# Editing a minibinder against 3-hydroxyisobutyrate dehydrogenase

The target is 3-hydroxyisobutyrate dehydrogenase from leotiomyceta.

Target sequence: MLGASSKVPGLAQRAEEALLLMGKKVWHLGEQGAGLSGKLANNYLLAVQNIATAEAMNLGIRWGLDAKTLGQMINSSTGRSWSSEVNNPVPGVIETAPASRDYAGGFGVSLMKKDLRLAVEAAKEAGTPLKLAEKAQEVYAETESGYPGKDFSVVYKYLKDMSQ

Starting binder: SNDDDDEIYKVAVIEVEDELHIFILDPETGELTEHVISKSSPYYPYVDMLLQRNYVAPVADDLKLYVLSKEEVDHLLSLLEADQQ

Co-folded model of the target and the binder:
């Protein structure tokens, strides 16, 4: 029995049929290998880009650059990333980003810490280095200690508050 | 014990035009709930991030399957709730 009303005919039935075919044991056959590897690689990259974006914004703002102007300059240049363009860590630069609502409602620092740890573990198993990972882990641990429950872009506030 | 069903939420997402229709199957009650978010929502990028990191398989061009933990479903629901306000 469906618990919610669907406005588009047949969608709930399609979803239910697909979900019933998804068996518990499919997870135990190692199907997560390739897909999980790609997600961990992407999220490692995101973790590092988030910190770099926060540091770059903080640096430029302390030099006297306007925050919105700096964000636009980065987004028009080779430093552009999802972190700078969608999730910019400086309040008011991207109105829809968590930073503009006190870092609420985004992707939690604790979840990023978990993804980063999993990526480090996967890299050790693959025999490949993640030279920035240990430093990134330190940053997120310190950030979470000061700002529990906030979006991971709150690393900017942590960096700013530690600045003179 | 080692019963993964109690901790795993199965999720199906059907894309209709500019909206995602997110169907969450509660492993304890068997209840299927539907949640809708527009791709123009300020919360869409975070919903999309949670889904992408938990992607399992396509079923059709417009239907994809995901598996989330309880913590991730609670987070997803909080984003969807915020979107409705």
């Amino acid at each position: 029995m469906l618990g919610a009303s669907s406005k588009v005919p047949g969608l709930a039935q399609r979803a239910e049929e697909a979900l019933l075919l998804m068996g518990k044991k499919v997870w135990h056959l190692g199907e997560q290998g390739a897909g999980l590897s790609g997600k961990l690689a992407n999220n490692y990259l995101l973790a590092v880009q988030n910190i770099a974006t926060a540091e770059a914004m903080n640096l430029g703002i302390r030099w006297g650059l306007d925050a919105k102007t700096l964000g636009q300059m980065i987004n028009s240049s080779t430093g552009r990333s999802w972190s700078s363009e969608v999730n910019n860590p400086v309040p008011g630069v991207i109105e829809t980003a968590p930073a503009s609502r006190d870092y609420a409602g985004g992707f939690g620092v604790s979840l990023m810490k978990k993804d980063l740890r999993l990526a480090v573990e996967a890299a050790k198993e693959a025999g490949t280095p993640l030279k920035l990972a240990e430093k990134a882990q330190e940053v997120y641990a310190e950030t979470e200690s000061g700002y529990p429950g906030k979006d991971f872009s709150v690393v900017y506030k942590y960096l700013k508050d530690m600045s003179q | 014990s080692n019963d993964d069903d109690d901790e795993i939420y199965k999720v199906a997402v059907i894309e209709v035009e500019d909206e995602l229709h997110i169907f969450i199957l509660d492993p304890e009650t068997g209840e299927l709930t539907e949640h809708v978010i527009s791709k123009s929502s300020p919360y869409y990028p975070y919903v999309d991030m949670l889904l992408q990191r938990n992607y399992v398989a396509p079923v059709a061009d417009d239907l994809k399957l995901y598996v989330l933990s309880k913590e991730e479903v609670d987070h997803l629901l909080s984003l969807l709730e915020a979107d409705q306000q």

Every structure and binding verdict here comes from computation, not from experiment.

## 1. P58D and H75N

The first design carries P58D and H75N, and the predicted verdict is an improved binder. The starting sequence cannot be placed reliably on the target. Now N75, in the binder's second helix, rests against target G105 and G106 and hydrogen-bonds to the G106 backbone. Glycines leave a loop's backbone accessible, which suits a small amide.

Binder D58, in strand 4, makes no lasting contact, but either edit could be responsible. This design becomes the current lead.

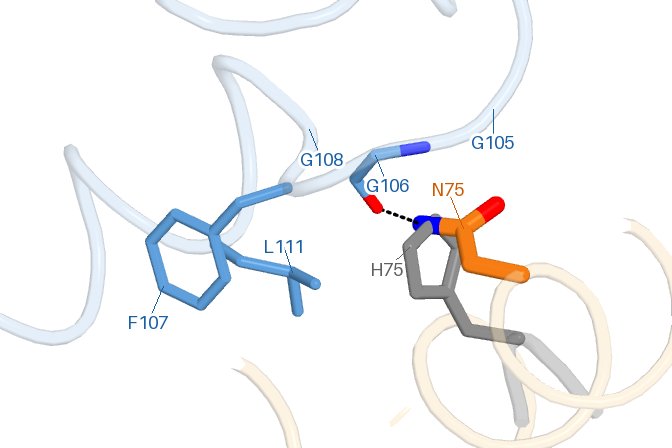
H75N beside target G105 to G108 and L111, with the old side chain gray, the new one orange and target residues blue. Only one of the repeated predictions is pictured each time, with dashes for its possible hydrogen bonds; the discussion ignores those that don't recur across predictions.

## 2. L50I, V67G and L79I

Carrying L50I, V67G and L79I, the binder is expected to attach more firmly. Position 50, in helix 1, grazes target G106 before and after. In strand 5, removing the valine side chain trades contact with target M22 for a faint touch on W27. In helix 2, position 79 goes from brushing target R101 and G106 to sitting against G105. No edit can be credited alone, and all three are kept.

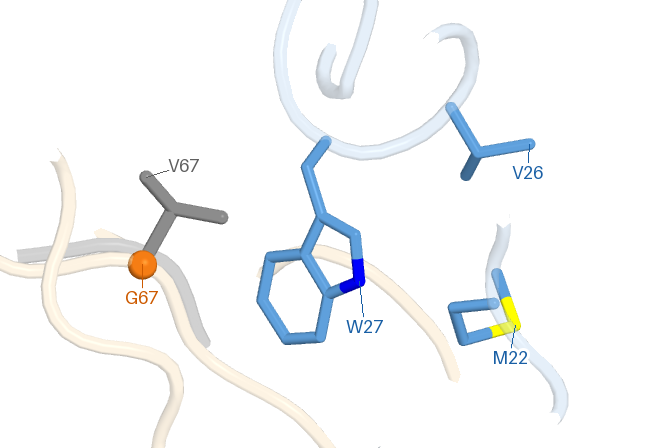
V67G near target M22, V26 and W27.

## 3. V11P, V16L and I79M

Predicted binding after V11P, V16L and I79M is far weaker, with no reliable placement. In the current lead, binder V16 meets target L11, binder I79 meets target G105, and binder V11 skims target L19 and W27. Proline lacks a backbone NH and may disrupt strand 1, though the other edits could contribute. All are dropped.

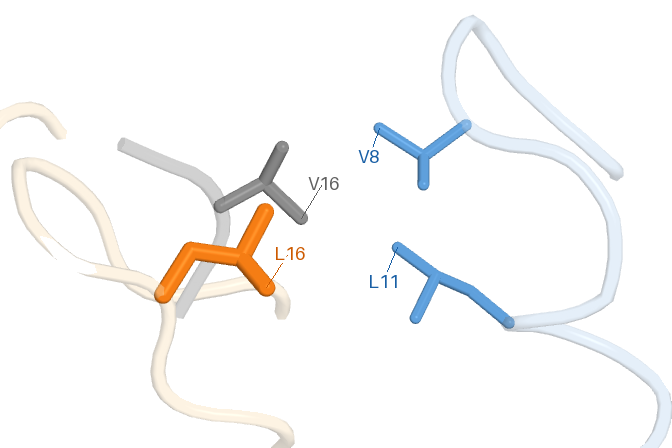
V16L near target V8 and L11.

## 4. A82L

A82L helps modelled binding. The alanine, in helix 2, has no consistent partner, whereas leucine reaches target R101, probably lying along the hydrocarbon part of the arginine. The edit joins the current lead.

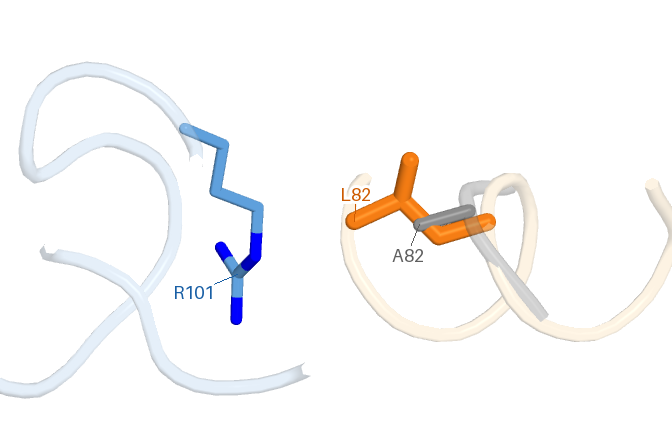
A82L beside target R101.

## 5. K10T and D62Q

Consider K10T with D62Q, which sharply worsens predicted binding and leaves no trustworthy complex. In the current lead, K10 in strand 1 lies against target M22, and the binder's loop residue D62 forms a salt bridge with target R14. Neutral glutamine cannot replace that charge pair, but the shorter threonine may also be costly. Neither is kept.

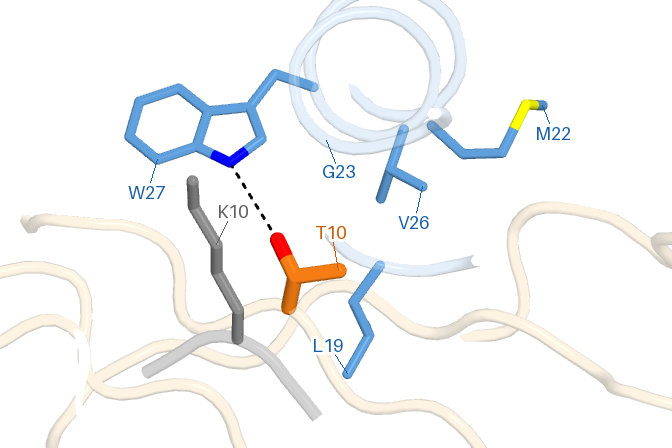
K10T near target L19, M22 and W27.

## 6. K10Y

The sequence containing K10Y is predicted to bind more loosely. Tyrosine gives up the lysine's contact with target M22 and settles against G23, V26 and W27. A ring that finds new neighbours does not necessarily make a better interface, and lysine stays.

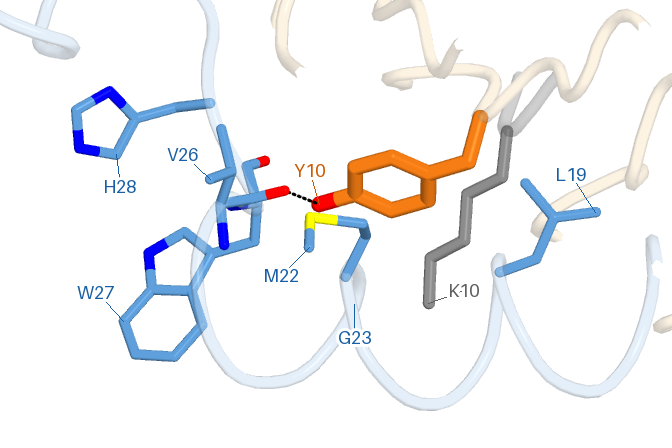
K10Y among target M22, G23, V26 and W27.

## 7. Y46V

For Y46V, the computed verdict is a roughly equivalent binder. The tyrosine, in helix 1, nestles against target V86 and T96 to P98, hydrogen-bonding to T96 and the backbones of V86 and A97. Valine cannot make those bonds. Instead, the binder shifts, bringing the valine against target P98, G106 and F107, and binder Y43 against target R101 and G105. The rearrangement may offset the loss. The current lead stands.

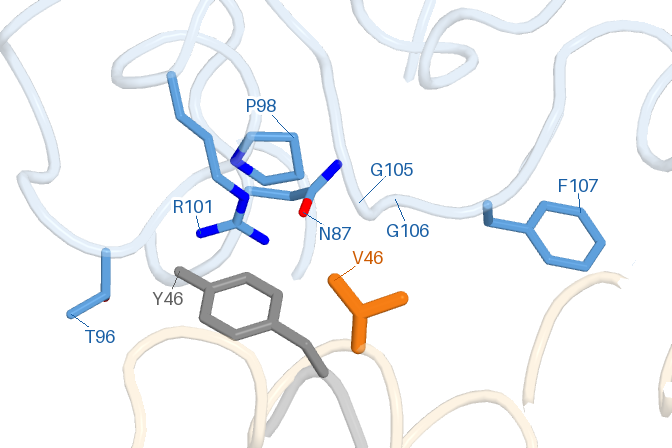
Y46V near target T96, P98, G106 and F107.

## 8. N75Y

With N75Y, the binder is expected to hold on much less firmly. The asparagine's hydrogen bond to the target G106 backbone disappears, and the ring lies against target G108 and L111. Contacts along binder helix 1 change too. Tyrosine seems too bulky to take the small amide's place, so N75 remains.

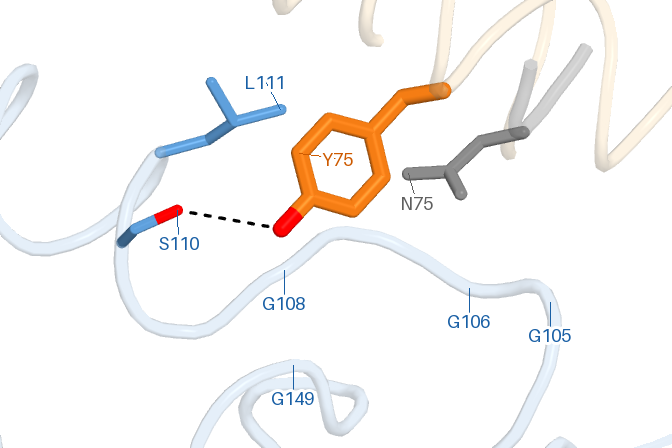
N75Y near target G106, G108 and L111.

## 9. K10D

Modelled binding after K10D is much weaker. Aspartate still touches target M22, and the binder even gains contacts elsewhere, including a hydrogen bond from its R53 to target N43. The contacts do not explain the drop, though reversed charge or shorter reach might. The edit is discarded.

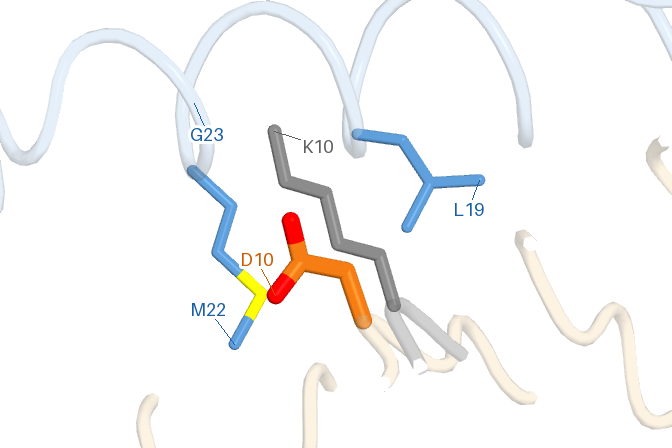
K10D near target L19, M22 and G23.

## 10. I79N

I79N helps predicted binding. Asparagine keeps the isoleucine's contact with target G105 and adds a hydrogen bond to the G106 backbone, suggesting that this loop rewards a polar partner. Meanwhile, binder Y46 trades its bond to the target V86 backbone for one to N87, and also meets target W82. This becomes the current lead.

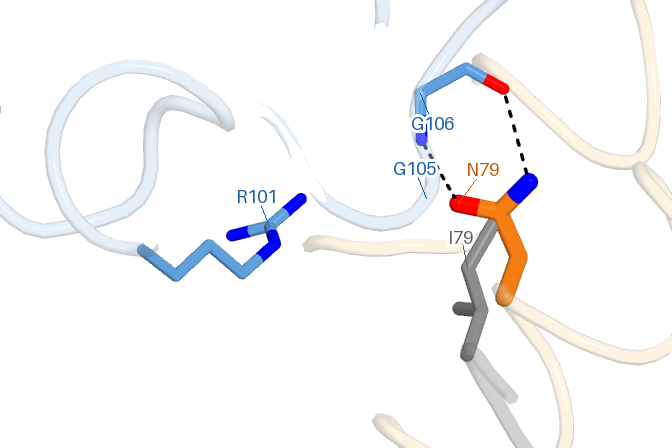
I79N near target R101, G105 and G106.

## 11. A57E and S78E

Take A57E with S78E, which leaves computed binding about the same. In helix 2, E78 turns a glancing contact with target G105 into a closer one with a hydrogen bond to its backbone. However, position 57 in strand 4 loses its light touch on target M22, and binder E72 loses its salt bridge to target K114. Gains and losses may cancel, and the pair is not adopted.

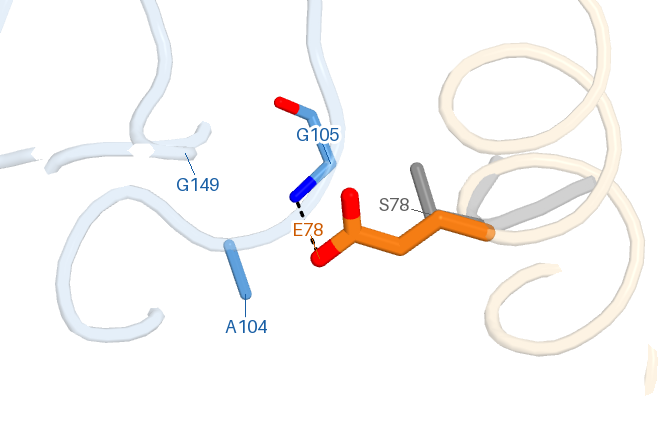
S78E near target A104, G105 and G149.

## 12. A12V and E72D

The sequence containing A12V and E72D is predicted to bind about as tightly as the current lead. In strand 1, valine covers target A15 and L19 just as alanine does. In helix 2, the shorter aspartate loses the salt bridge to target K114 and only skims L111. New contacts from binder K10 and L25 to target L19 may compensate. Neither edit carries forward.

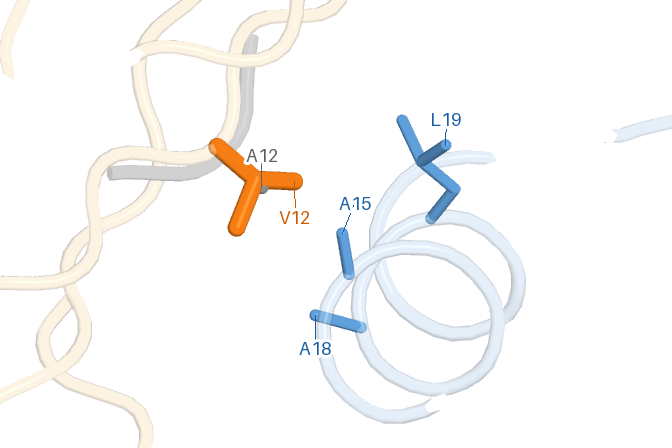
A12V near target A15, A18 and L19.

## 13. V73A and S78E

For V73A with S78E, the predicted verdict is an improved binder. E78 again hydrogen-bonds to the backbone of target G105, and binder I8 gains contact with target W27. Position 73, in helix 2, has no persistent target contact either way, so any effect is probably indirect. Since S78E brings no net gain alongside A57E, its bond alone is an uncertain explanation. Both edits enter the current lead.

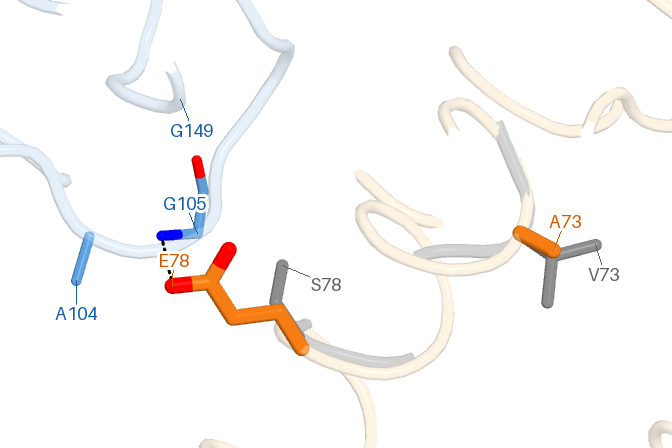
S78E and V73A, with target A104, G105 and G149.

## 14. K10Y and N75Q

Carrying K10Y and N75Q, the binder is expected to attach less firmly. Position 10 moves from target W27 to M22, G23 and V26. The longer glutamine keeps the asparagine's hydrogen bond to the target G108 backbone but loses the one to G106. Binder Y55 also loses its backbone pairing with target E31. K10Y is already unfavorable alone, so the share due to N75Q is unclear. Both are dropped.

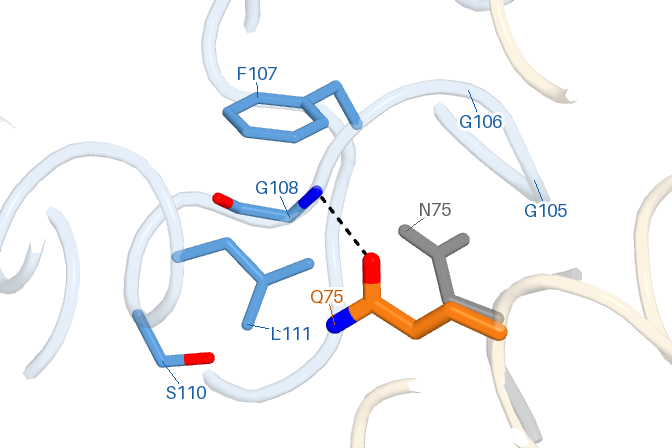
N75Q near target G106, G108 and L111.

## 15. M49L and E78N

Computed binding after M49L and E78N is weaker. In helix 1, methionine spans target W82 and F107, while branched leucine keeps F107 but exchanges W82 for L46. The shorter asparagine loses the hydrogen bond to the target G105 backbone. Reduced reach at either position could explain the result, and the current lead is unchanged.

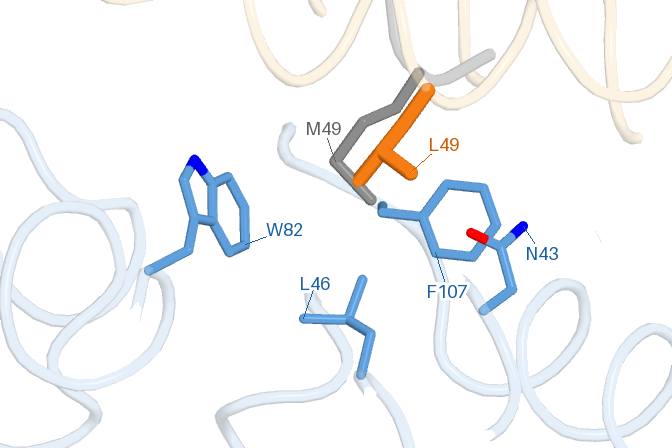
M49L among target N43, L46, W82 and F107.

## 16. V11P, F23V and Q52H

Together, V11P, F23V and Q52H badly hurt predicted binding, and the binder has no dependable position. In the current lead, F23 in strand 2 covers target L11, A12 and A15, a patch valine would struggle to span. Binder Q52, in helix 1, bonds through its backbone to target K39. Both designs containing V11P fare poorly, which casts suspicion on proline without isolating it. None is kept.

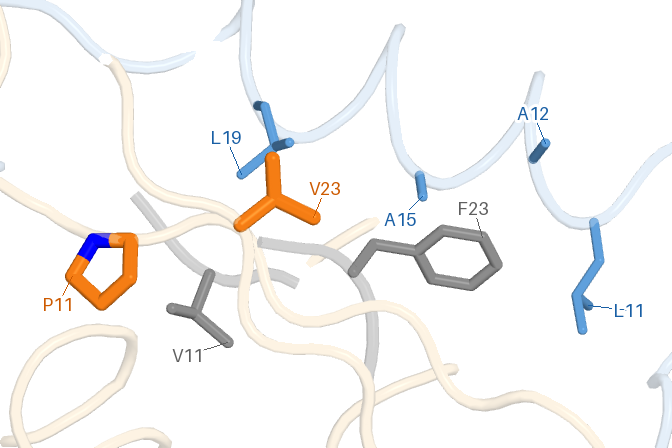
F23V and V11P laid onto the earlier design's pose, near target L11, A12, A15 and L19.

## 17. N75H

Consider N75H, a return to the starting residue, which worsens modelled binding. Histidine touches target L111 and G149 but loses the backbone hydrogen bonds to G106 and G108. This single edit supports the value of asparagine here, and N75 stays.

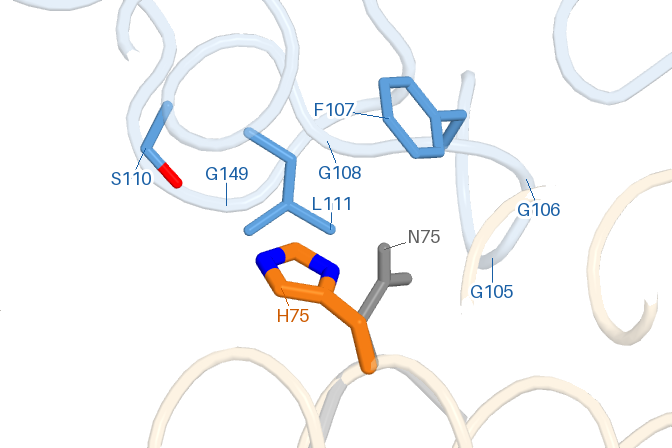
N75H near target G106, G108, L111 and G149.

## What this target wants

Design 13 is the overall best, with a confidently modelled interface and far better predicted binding than the start. It carries L50I, P58D, V67G, V73A, H75N, S78E, L79N and A82L.

Final binder: SNDDDDEIYKVAVIEVEDELHIFILDPETGELTEHVISKSSPYYPYVDMILQRNYVADVADDLKLYGLSKEEADNLLENLELDQQ

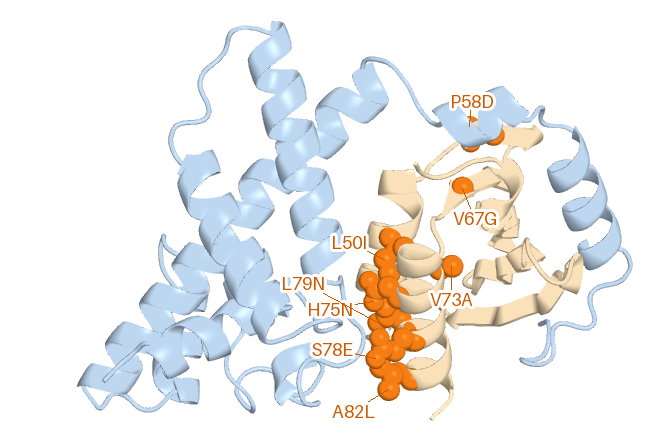
The final complex, with the target pale blue, the binder pale orange and side chains that differ from the start as orange spheres.

The predictions favor polar side chains that bond to the backbone of the target's G105 to G108 loop. Asparagines at binder positions 75 and 79 have the clearest support, with glutamate at 78 less certain. Nearby, leucine beats alanine at 82.

Elsewhere, the favored interface is largely hydrophobic. Binder A12, I14, V16, F23 and L65 cover the target helix around L11, A15 and A18, while binder M49 and I50 meet target F107. Salt bridges link binder D62, R53 and E72 to target R14, D115 and K114, respectively, though none is tested alone.

On the binder, the predictions tolerate valine at 46 but favor keeping lysine at 10 over tyrosine or aspartate. They argue against rings at 75 and, more tentatively, against proline in strand 1.